Student: A tryptophan sits amid the helices of this site on ribonuclease VapC from Acidobacteriota, with several arginines around it. What does a nanobody need to bind there?

The target is: MKGYLLDTNVVSELRKGDRGNRKLAEWYRQRAKRELFLSVITLAEIRRGIALIQRRDPLQAAVLERWCETLQTEFGRVGHLLPVAPAEASVWGGLMALRTLPILDAFLAATARTHQLTLVTRNEEDFAGLPIDLVNPFA

The starting nanobody is: QVQLQESGGGLVQAGGSLRLSCAVSGIDDPASIYYWYRQAPGKQRELVAIIDYGGRSVYADSAKGRFTISRDNTKNTVYLQMDNLKPEDTAVYYCNAFFFAFNYWGQGTQVTVSS

Tutor: The structures and binding effects are all computed estimates, which experiments would have to confirm. Numbering runs sequentially along each chain, without an antibody scheme. Each mutant is compared with the working design, the best so far.

Student: The binder's Y104, in CDR3, only grazes target D18, Y28 and K33. How would Y104→R change the interaction?

Tutor: It is predicted to weaken it greatly. The arginine finds no lasting partner, and binder D52 loses its salt bridge to target R66. Positive charge may be unwelcome on this basic surface.

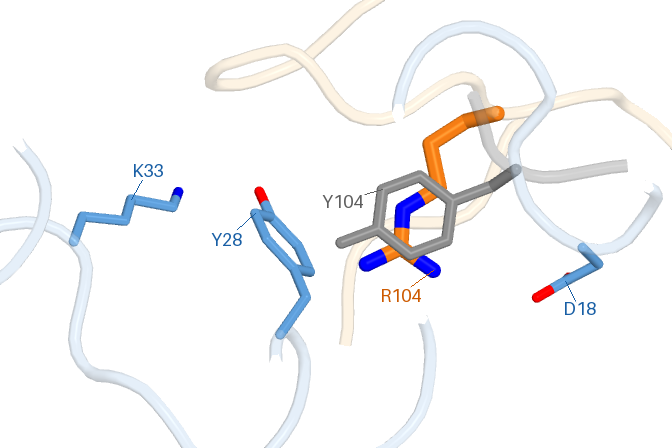
Y104→R beside target D18, Y28 and K33, with the old side chain gray, the new one orange and target residues blue. The close-ups each come from a single predicted structure, whose polar contacts are dashed; the text follows the consensus of the predictions, so the two can differ.

Student: F100, also in CDR3, rests against target K33, L36, E74, F75 and V78. Is F100→R an upgrade?

Tutor: No, a predicted downgrade. Of that packing, arginine keeps only K33, and a backbone hydrogen bond to target E74 disappears. A charged group probably suits this largely hydrophobic patch poorly.

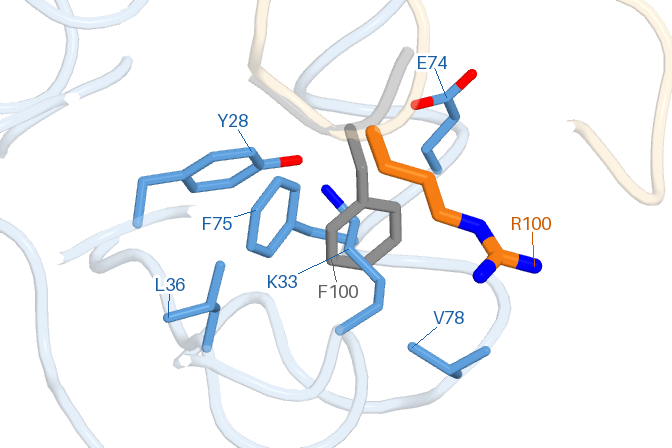
F100→R with target K33, L36, E74, F75 and V78.

Student: What is your best estimate for F100→Y, against that same patch?

Tutor: It weakens binding, by this estimate. Tyrosine keeps the backbone hydrogen bonds to target Y28 and E74 but loses L36 and V78. Even one hydroxyl seems hard to accommodate there.

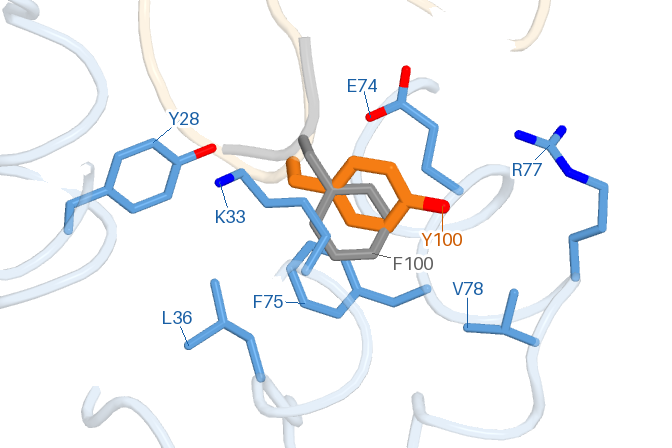
F100→Y with target Y28, L36, E74, F75 and V78.

Student: N103 in CDR3 lies against target R15 and hydrogen-bonds to the backbones of R15 and D18. How would N103→S change things?

Tutor: Predicted binding stays about the same, so asparagine remains. Serine holds both R15 contacts and bonds backbone to backbone with target L14 instead of D18, apparently a fair exchange.

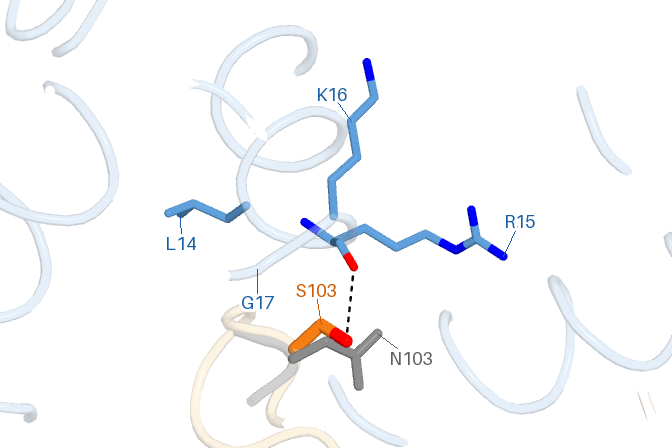
N103→S with target L14, R15, K16 and G17.

Student: I33 in CDR1 touches target R66 and T70. Is I33→T an upgrade?

Tutor: No, it's modelled as a downgrade. Threonine reaches only R66, and binder S32 and D52 lose their polar links to the target. The larger, nonpolar isoleucine probably covers this helix better.

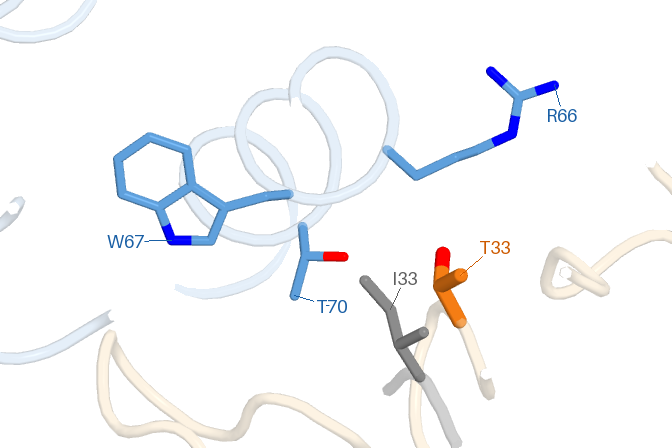
I33→T with target R66, W67 and T70.

Student: G54 in CDR2 has no consistent contact with the target. Does G54→K strengthen, weaken or preserve binding?

Tutor: It strengthens it, by this estimate, and K54 joins the working design. The lysine has no stable partner either, although binder A101 gains a backbone hydrogen bond to target E74. The contacts offer no clear explanation.

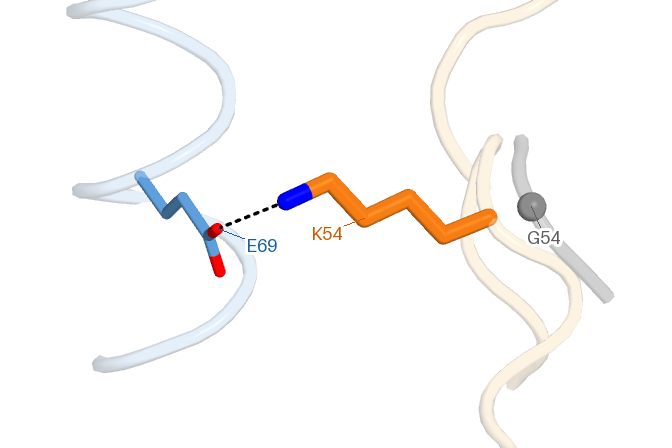
G54→K with target E69.

Student: Back to the binder's N103, whose side chain leans on target R15. How would N103→G change the interaction?

Tutor: It is predicted to strengthen it, so G103 is carried forward with K54. Glycine's backbone bonds to those of both target L14 and D18, perhaps because it fits closely without a side chain. Binder Y35 also gains bonds to target V63 and W67, but these appear with N103→S and I33→T too, so they can't be the whole explanation.

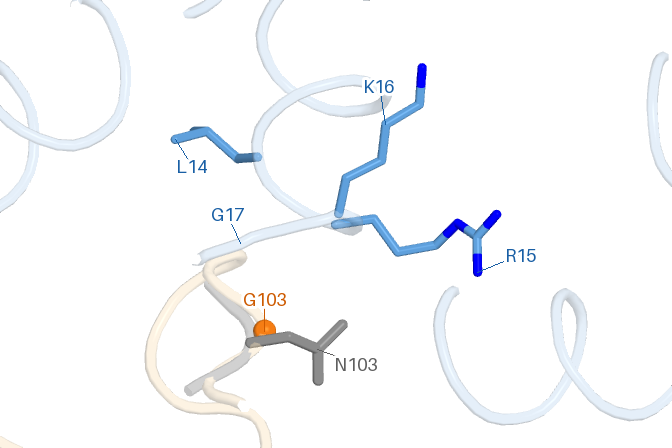
N103→G with target L14, R15, K16 and G17.

Student: F98 in CDR3 now sits against target R15 and the tryptophan, W67. Is F98→H an upgrade over the working design?

Tutor: No, a computed downgrade. Histidine stays on R15 and hydrogen-bonds to its backbone but leaves W67, while binder Y35 loses both its bonds. The more hydrophobic ring is likely a better neighbour for tryptophan.

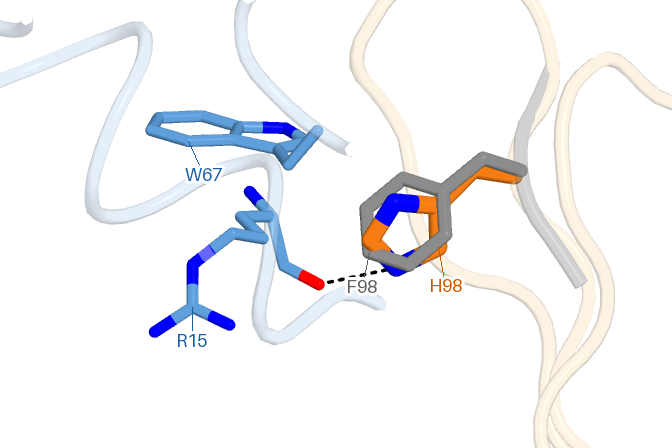
F98→H with target R15 and W67.

Student: Y53 in CDR2 touches target T73 and hydrogen-bonds to it. What is your estimate for Y53→F?

Tutor: Binding is expected to be preserved, and the working design keeps tyrosine. Phenylalanine loses the bond and only brushes T73, which suggests that this contact contributes little.

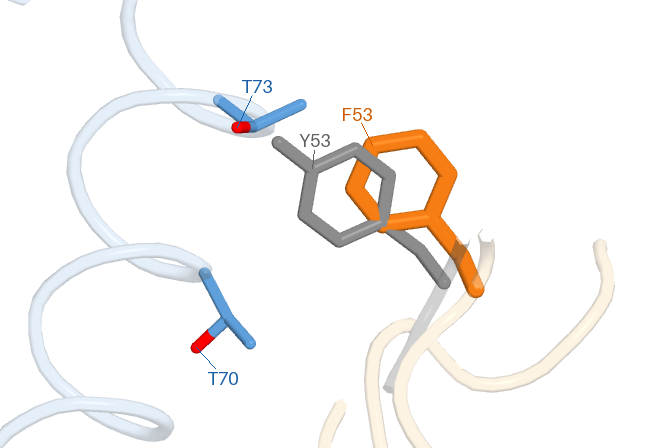
Y53→F with target T70 and T73.

Student: Y35 in CDR1 rests on target V63 and bonds to the backbones of V63 and W67. How would Y35→P change the interaction?

Tutor: It would weaken it, according to the prediction. Proline keeps none of those contacts. It lacks tyrosine's reach and hydroxyl, and may also distort the binder's backbone.

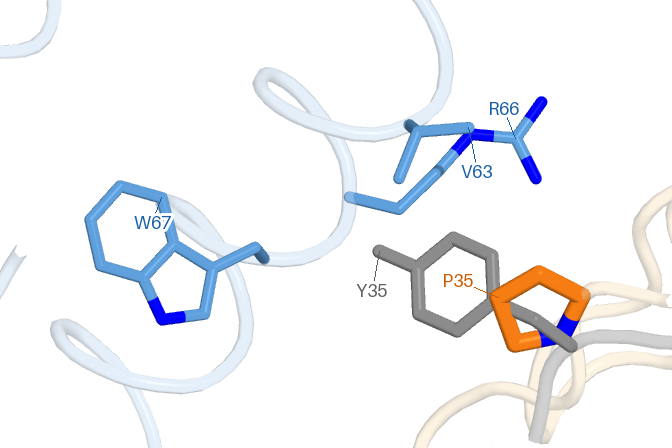
Y35→P with target V63, R66 and W67.

Student: F102 in CDR3 nestles among target L14, G17, D18, A25 and Y28. Is F102→G an upgrade?

Tutor: No, it's a predicted downgrade. Glycine makes just a backbone hydrogen bond to Y28. Removing the ring probably leaves a hollow between the target's helices and loop unfilled.

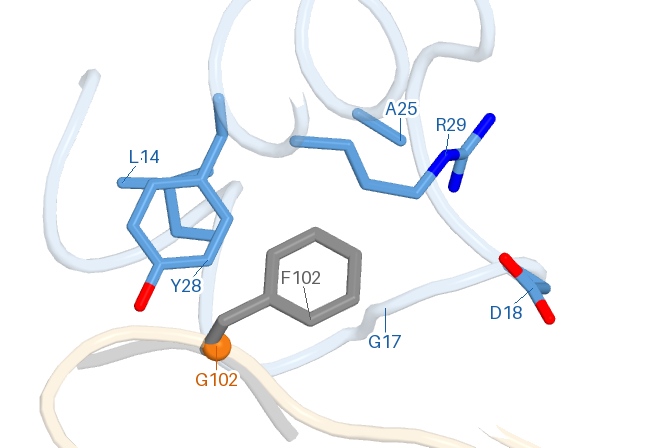
F102→G with target L14, G17, D18, A25 and Y28.

Student: The binder's F100 still meets target K33, E74, F75 and V78. Does F100→N strengthen, weaken or preserve binding?

Tutor: It weakens it, by this estimate. Asparagine retains only the K33 contact and the backbone bond to target Y28. Together with the arginine and tyrosine mutants, this points to a need for nonpolar bulk.

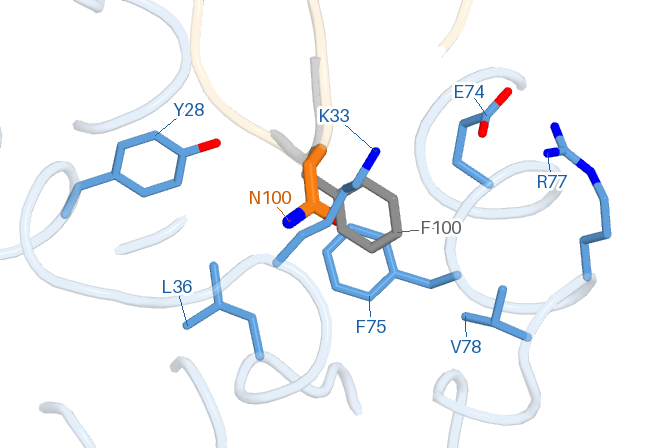
F100→N with target Y28, K33, E74, F75 and V78.

Student: The binder's G103 pairs its backbone with target L14 and D18. How would G103→R change the interaction?

Tutor: It is predicted to weaken it sharply. The D18 bond goes, and the new arginine lies close to target R15. Charge repulsion probably compounds the difficulty of fitting a long side chain.

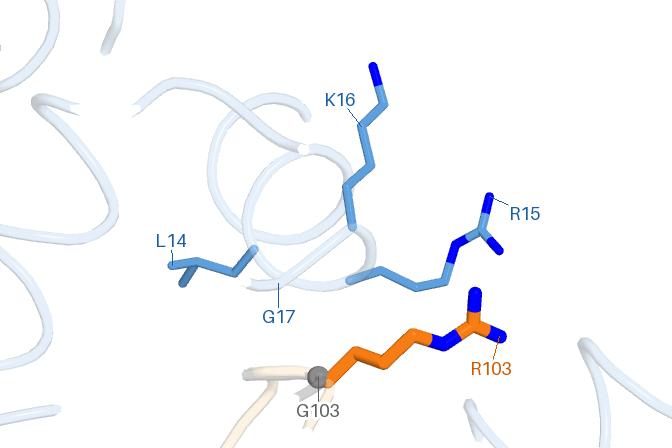
G103→R with target L14, R15, K16 and G17.

Student: Is Y35→M an upgrade, where the binder's tyrosine engages target V63 and W67?

Tutor: No, a modelled downgrade. Methionine still touches V63 but makes neither hydrogen bond. Since proline loses them too, tyrosine's hydroxyl seems to matter, though its ring may also count.

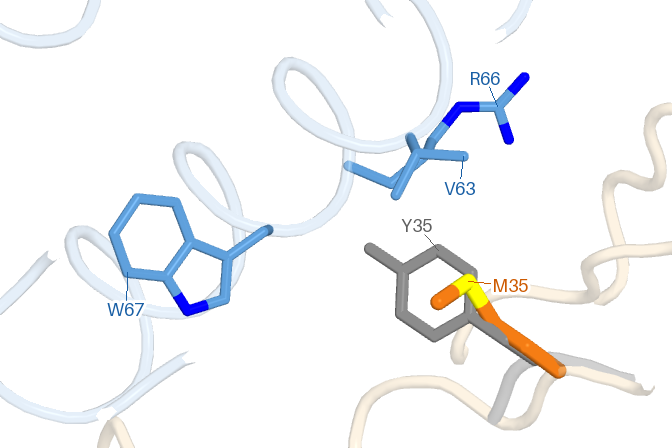
Y35→M with target V63, R66 and W67.

Student: And your estimate for G103→L, at the binder glycine bonded to target L14 and D18?

Tutor: Binding is expected to weaken. Leucine keeps only the D18 bond, and binder Y35 loses its hold on the target. Leucine is uncharged, so bulk itself appears costly here.

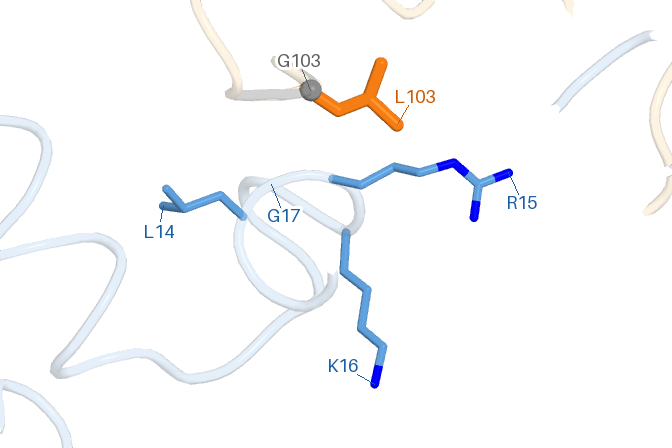
G103→L with target L14, R15, K16 and G17.

Student: Which design comes out best overall?

Tutor: The one with the substitutions G54→K and N103→G. It is predicted to bind far better than the start, and its interface is modelled with confidence.

Its sequence is: QVQLQESGGGLVQAGGSLRLSCAVSGIDDPASIYYWYRQAPGKQRELVAIIDYKGRSVYADSAKGRFTISRDNTKNTVYLQMDNLKPEDTAVYYCNAFFFAFGYWGQGTQVTVSS

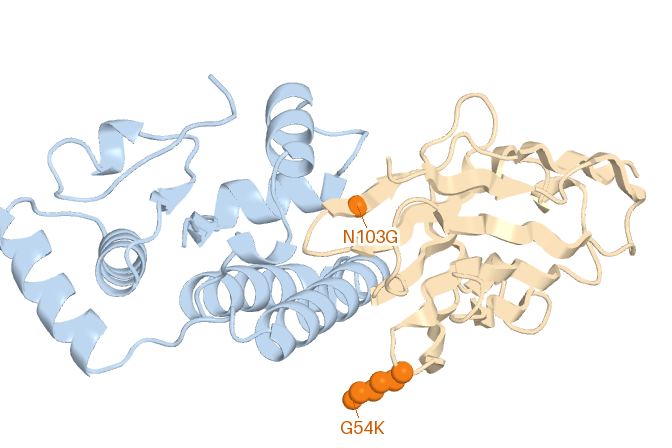
The final complex, with the target pale blue, the binder pale orange and the substitutions G54→K and N103→G as orange spheres.

Student: So what does this target want from a binder?

Tutor: The predictions favor three nonpolar rings in the binder's CDR3: F98 against target R15 and W67, F100 against target F75 and V78, and F102 among target L14, A25 and Y28. Beside them they favor glycine at 103, which lets the backbones pair.

Elsewhere on the binder they favor hydrophobic isoleucine at 33, a hydrogen-bonding tyrosine at 35 and, for unclear reasons, lysine over glycine at 54. Position 53 accepts tyrosine or phenylalanine. They disfavor polar replacements at 33, 98 and 100, loss of the ring at 35 or 102, bulk at 103, and especially arginine at 103 or 104, near the target's own positive charges.